# Side-chain substitutions in a minibinder against a Chloroflexota protein

The target is a polymerase nucleotidyl transferase domain-containing protein from unclassified Chloroflexota.

Target sequence, possibly a single domain: MEAIQAIVDRIAEKFKPDKIILFGSYAYGDPKPWSDVDLLVVMDTPNGNLAQMLAVSRSLSPHPFGLDIIVHPASVVTGAVAHGDFFLKEIVTRGRVLYEKRHGPVGQQS

Starting binder: SREERREELRRIVRRLARELYEELRGKMGSLDAALEEVNRRALAEVSRRGGYFPSAIEFELNKPLLFFLRNA

Here is the predicted structure of the unmutated complex.
Amino acid sequence: MEAIQAIVDRIAEKFKPDKIILFGSYAYGDPKPWSDVDLLVVMDTPNGNLAQMLAVSRSLSPHPFGLDIIVHPASVVTGAVAHGDFFLKEIVTRGRVLYEKRHGPVGQQS
Amino acid sequence: SREERREELRRIVRRLARELYEELRGKMGSLDAALEEVNRRALAEVSRRGGYFPSAIEFELNKPLLFFLRNA
């Protein structure tokens, strides 16, 4: 868990995403030493989801473990929950939020 | 089952991404351009088959694309 949190902290510091959600075996499965760490990074993707994923991955290089990243804008994630994208809905409902950007004045929490 | 469908998607995507990358590497002007084109073609092809959410296809594609990035 320490290595996962360190990666999440680096992403949050550099990219200031809205949210980072851990999913897959490390969040709700039975992780093995060889299991990949699955992260959803919720943030704007002005040049597309892949371009943003590549930028995030480069900022973390080198990293010592399997890391799977998917990046989606907040509006897409919100729409997926509402509209029945079961893949993203599972992540949002079963995943473990490891970072969430604060919104507005002190005392506002989500 | 959902596990079987996920495993099937993973196999399809991994094979297709590898084939496309071997075809496109070194021919697109940059690694990023090659990865973008692999992503575009693979997403379109798997989407045509149906039965998978685009977000699930994207996620499974990111795995081999990250591997290509790390080993380029």

All structures and binding outcomes here are computer predictions, not measurements.

## 1. L35Y/E36M

The starting binder is the first template, the design on which mutants are built and against which they are judged. In its helix 2, Leu35 rests on target Leu54, while Glu36 lies against target Leu50 and hydrogen-bonds to the Ala51 backbone. The mutant is predicted to bind far less strongly than the template. It has no reliable bound structure, so contacts cannot explain the loss.

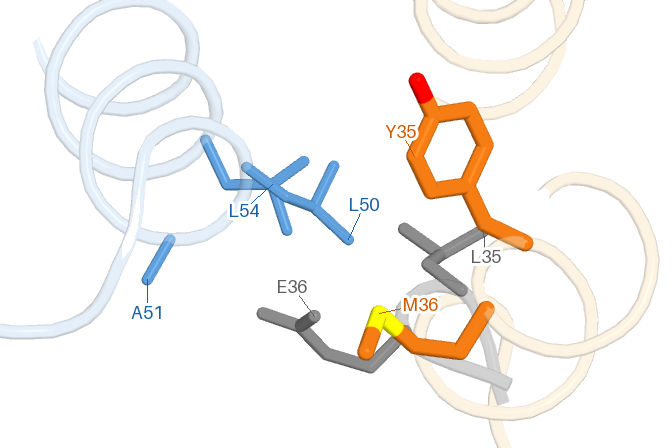
L35Y/E36M near target Leu50, Ala51 and Leu54, with old side chains gray, new ones orange and target residues blue. In every panel, a dashed line is a polar contact in that particular model; the text goes by what most predictions agree on, which may be fewer bonds.

## 2. E58D/F59Y

In binder helix 3, Glu58 hydrogen-bonds to target Asn49, and Phe59 sits in a pocket of target Phe23, Asp38, Asp68, Ile70 and Phe87. Predicted affinity is lower than the template's. Tyr59 gains a hydrogen bond to target Asp38 but leaves Asp68, and Asp58 only grazes target His72. The shorter acid probably cannot reach Asn49, though either substitution may contribute.

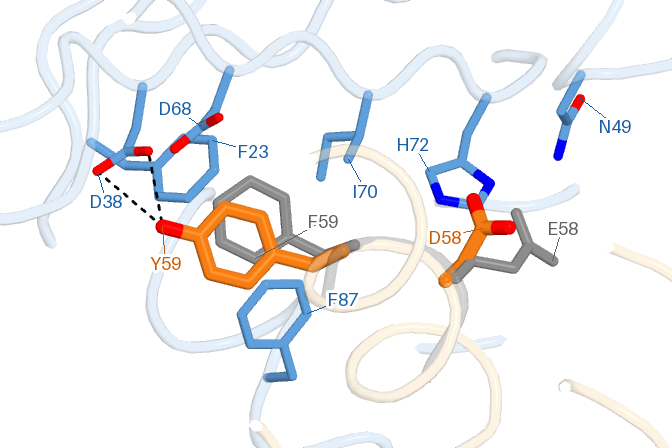
E58D/F59Y among target Phe23, Asp38, Asn49, His72 and Phe87.

## 3. E36M/E58M

Methionines replace the binder glutamates that hydrogen-bond to target Ala51 and Asn49. Against the template, the computed outcome is negative for binding. Met36 touches target Leu50 and Ala51, and Met58 touches target Asn49 and His72. Nonpolar contact apparently fails to repay the lost hydrogen bonds.

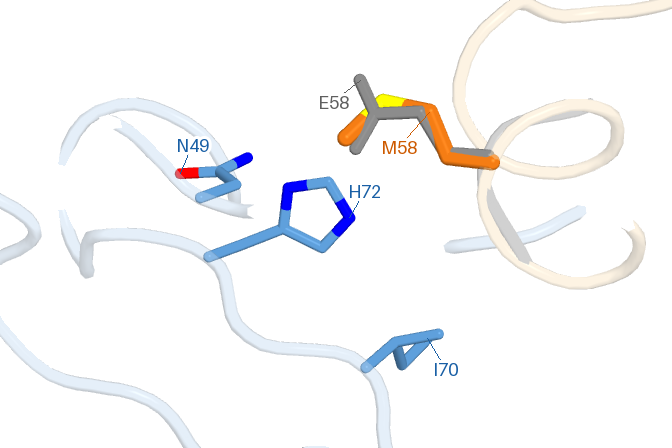
E58M beside target Asn49, Ile70 and His72.

## 4. D32I/E36N

Binder Asp32, in helix 2, forms a salt bridge with target Arg58, one turn from Glu36 and its bond to target Ala51. In the model, this mutant binds less strongly than the template. Ile32 trades the salt bridge for contact with target Leu54, and Asn36 merely brushes target Leu50. Either missing polar link could account for the decline.

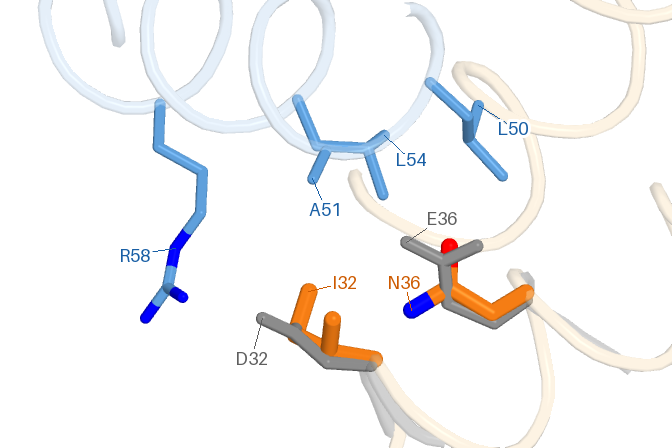
D32I/E36N with target Leu50, Ala51, Leu54 and Arg58.

## 5. E36L

Binder Glu36, the partner of target Leu50 and Ala51, now changes alone. Expected affinity falls below that of the template. Leu36 still meets Leu50, but its side chain cannot accept a hydrogen bond from the target backbone, and binder Leu35 loses target Leu54. The carboxylate may help seat this part of helix 2.

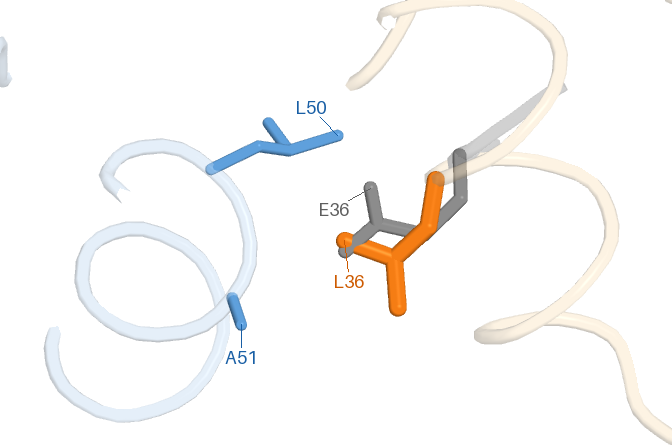
E36L next to target Leu50 and Ala51.

## 6. F53L/E58S

Binder Phe53, in the loop before helix 3, lies against target Asp85 and Phe86, while Glu58 bonds to target Asn49. The computed effect on binding is unfavorable. Leu53 keeps the same partners, whereas Ser58 makes no lasting contact with the target, which suggests that position 58 is the likelier cause.

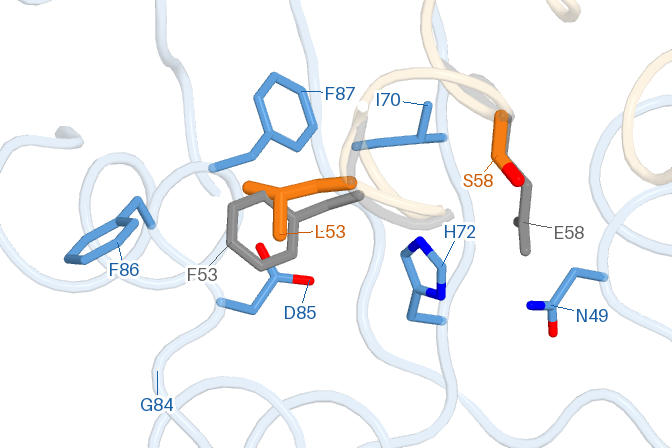
F53L/E58S near target Asn49, His72, Asp85 and Phe86.

## 7. E58D

Binder Glu58, bonded to target Asn49, is shortened by one methylene and keeps its charge. The mutant is predicted to bind more weakly than the template. Asp58 loses Asn49 and only skims target Ile70 and His72, and binder Glu36 loses its backbone hydrogen bond too. Charge alone seems insufficient without glutamate's reach.

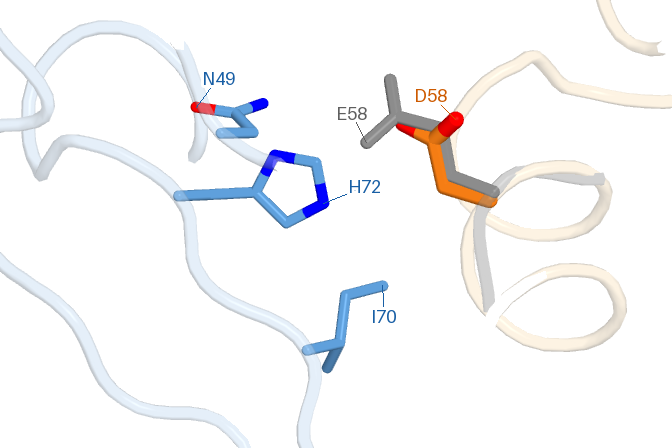
E58D with target Asn49, Ile70 and His72.

## 8. A56G/E58V

In binder helix 3, Ala56 touches target Phe87 and Glu58 engages target Asn49. Modelled affinity is far lower than the template's. No dependable binding geometry emerges, so there are no new contacts to interpret. Glycine and β-branched valine both favor helices less than the residues they replace, and may unsettle helix 3.

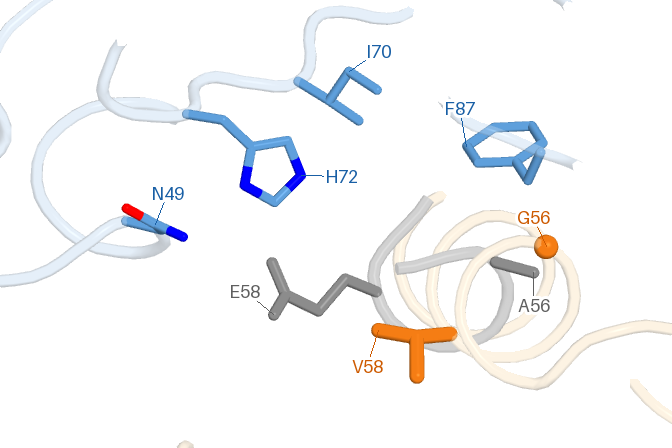
A56G/E58V near target Asn49, Ile70, His72 and Phe87.

## 9. E58A/F59I

These substitutions remove both the binder carboxylate that meets target Asn49 and the ring that sits among target Phe23, Ile70 and Phe87. The computed outcome is strongly negative for binding. The binder cannot be placed with confidence, perhaps because it gives up a hydrogen bond and broad aromatic packing at once.

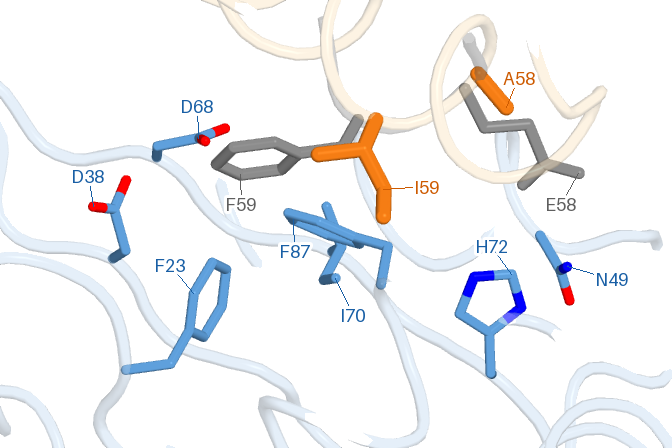
E58A/F59I among target Phe23, Asn49, Ile70 and Phe87.

## 10. F59M/N62V

The binder's pocket residue, Phe59, changes along with Asn62, which touches target Met53 and hydrogen-bonds to the Ile69 backbone. The mutant is expected to bind much less strongly than the template. Its position on the target is uncertain. Valine's side chain cannot hydrogen-bond and methionine lacks a rigid, flat face, so either could be responsible.

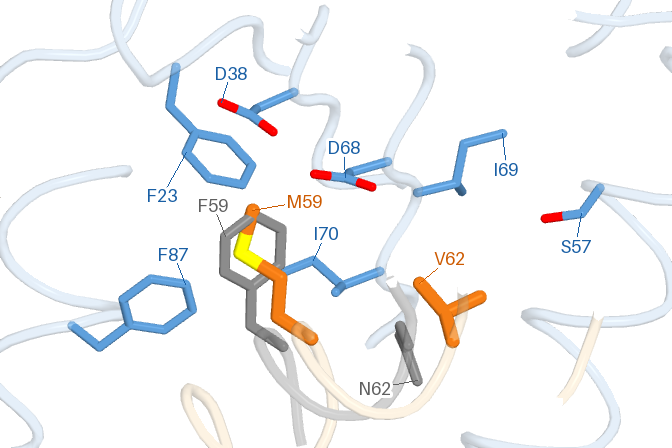
F59M/N62V with target Phe23, Asp68, Ile69, Ile70 and Phe87.

## 11. N62Q

Binder Asn62, in contact with target Met53 and Ile69, keeps its amide on a longer side chain. Predicted affinity is lower than the template's. Gln62 retains Met53 and the Ile69 hydrogen bond, and adds packing against target Asp68 and Ile69. However, binder Lys63 no longer packs against Asp68, and binder Leu35 leaves target Leu54. The extra length may be accommodated at the expense of the fit elsewhere.

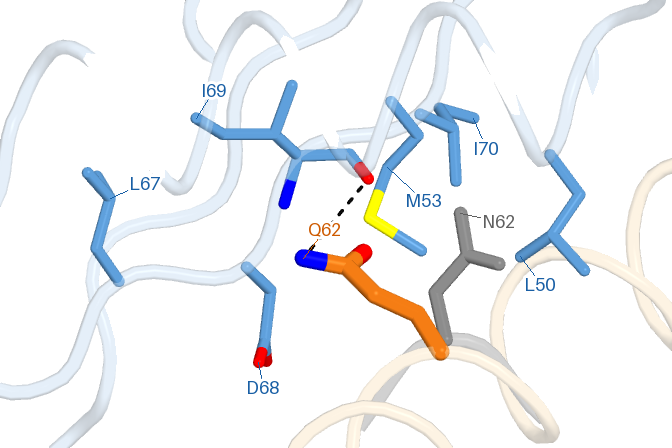
N62Q beside target Met53, Asp68, Ile69 and Ile70.

## 12. L69D

Binder Leu69, near the end of helix 3, leans on target Arg58. Against the template, the computed outcome is positive for binding. Asp69 forms a salt bridge with Arg58 and touches target Leu54, while binder Leu66 gains target Ser57. An acid probably complements the positive arginine better than a hydrocarbon does. This mutant becomes the template.

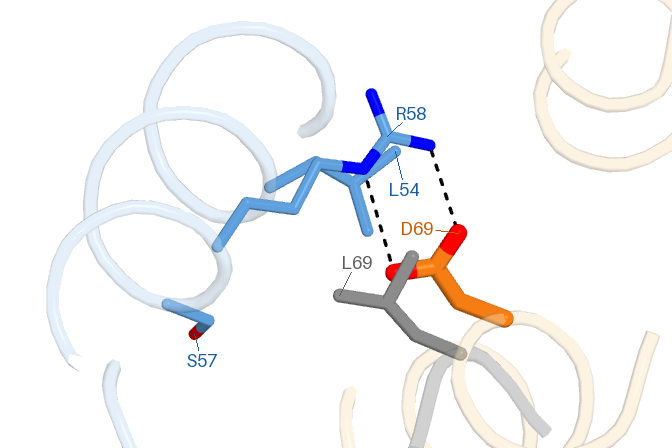
L69D with target Leu54, Ser57 and Arg58.

## 13. N39F/F53E

Binder Asn39, in helix 2, touches target Leu50, and Phe53 lies on target Asp85 and Phe86. The mutant is predicted to bind more strongly than the template. Phe39 offers Leu50 a larger nonpolar surface. Glu53 keeps the loop contacts and adds target Phe87, which binder Ser55 relinquishes, but brings its negative charge close to Asp85. Better packing may outweigh that repulsion, although neither substitution is tested alone. Both enter the template.

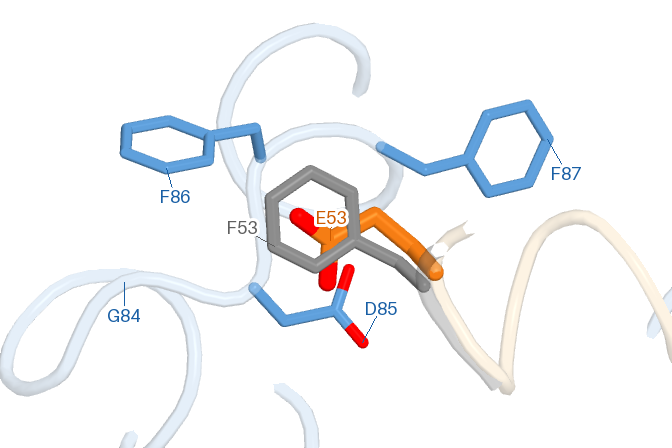
F53E beside target Gly84, Asp85, Phe86 and Phe87.

## 14. L35V/E58Y

In this template, binder Leu35 makes only glancing contact with target Leu50 and Leu54, and Glu58 still bonds to target Asn49. The mutant's expected affinity is far lower. No trustworthy complex is available to explain why, though the loss agrees with the earlier mutants lacking Glu58. The template is unchanged.

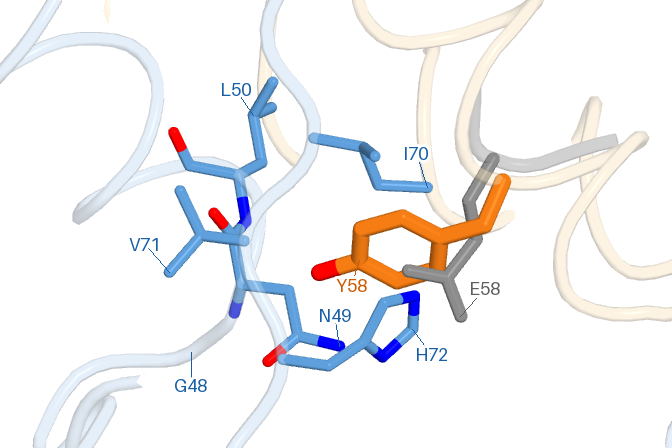
E58Y, with the mutant superimposed on the template's pose, near target Asn49, Leu50, Ile70 and His72.

## 15. E53S/A56L

Binder Glu53 lies along target Asp85, Phe86 and Phe87, and Ala56 also touches Phe87. The computed effect on binding is favorable. Ser53 replaces a close pairing of like charges with a hydrogen bond to Asp85, and Leu56 presents a larger hydrophobic side chain to Phe87. Either or both may supply the gain, and both join the template.

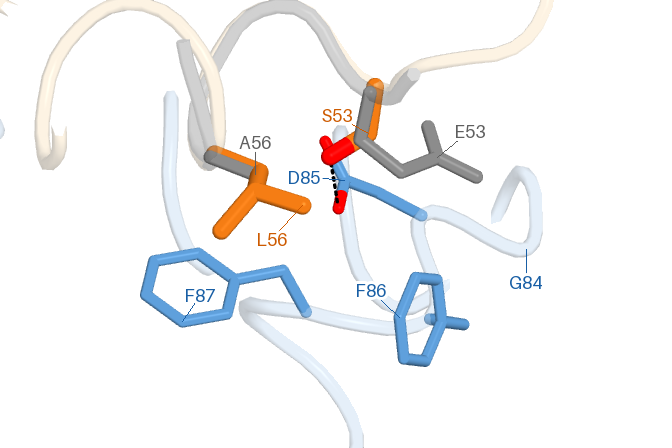
E53S/A56L with target Gly84, Asp85, Phe86 and Phe87.

## 16. F39D/F59L

Binder Phe39 rests on target Leu50, and Phe59 occupies the pocket that includes target Asp38. In the model, the mutant binds far less strongly than the template. Asp39 still touches Leu50, and Leu59 keeps the pocket contacts except Asp38. Binder Glu36 loses its bond to target Ala51, while Glu58 gains one to target His72 and Leu66 picks up target Met53. A charge against leucine and a less well filled pocket are both plausible costs. Neither substitution is kept.

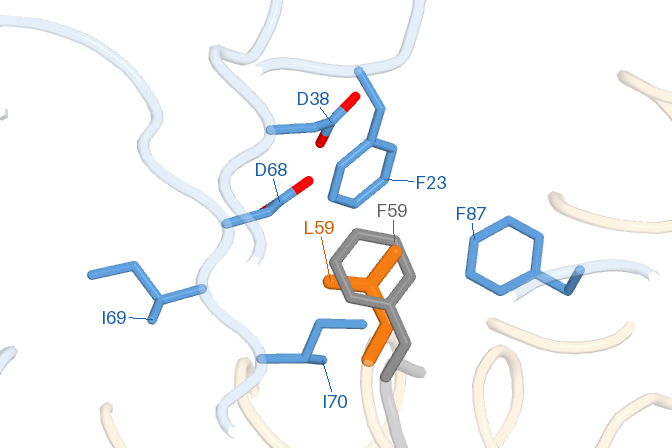
F59L among target Phe23, Asp38, Asp68, Ile70 and Phe87.

## What the target asks of a binder

The best design is mutant 15, which carries N39F/F53S/A56L/L69D relative to the start. It is predicted to bind far better than the starting binder, with a confidently modelled interface.

Final sequence: SREERREELRRIVRRLARELYEELRGKMGSLDAALEEVFRRALAEVSRRGGYSPSLIEFELNKPLLFFDRNA

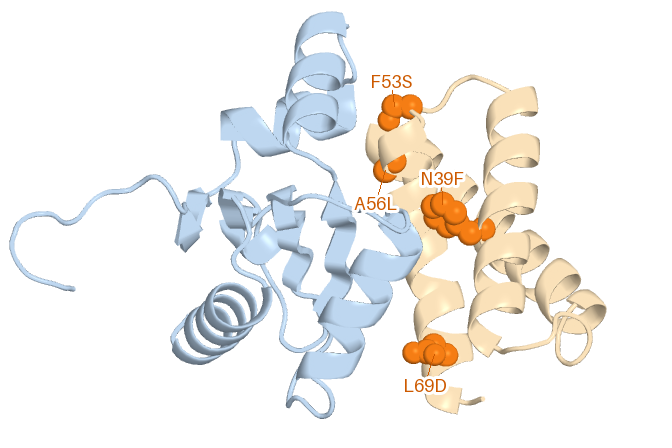
The final complex, with the target pale blue, the binder pale orange and the N39F/F53S/A56L/L69D side chains as orange spheres.

The predictions favor an interface carried mainly by binder helix 3, with Phe59 in the target pocket around Phe23, Ile70 and Phe87. Every mutant lacking Phe59 fares worse, and far worse when the replacement is not aromatic, although each has a second substitution. They also favor particular hydrogen-bonding side chains: binder Glu58 for target Asn49, Asn62 for the target's Ile69 backbone, and Glu36 for its Ala51 backbone.

Around these anchors, the predictions favor matching the local chemistry. Target Arg58 pairs with acids at binder positions 32 and 69, and L69D is the only gain traced to a single substitution. On the evidence of paired substitutions, hydrophobic binder Phe39 and Leu56 suit target Leu50 and Phe87, and the small, neutral Ser53 suits target Asp85. The predictions argue against trading the polar anchors for hydrocarbons, shortening Glu58 or lengthening Asn62, and, less certainly, against removing the ring at position 59 or placing an acid at position 39.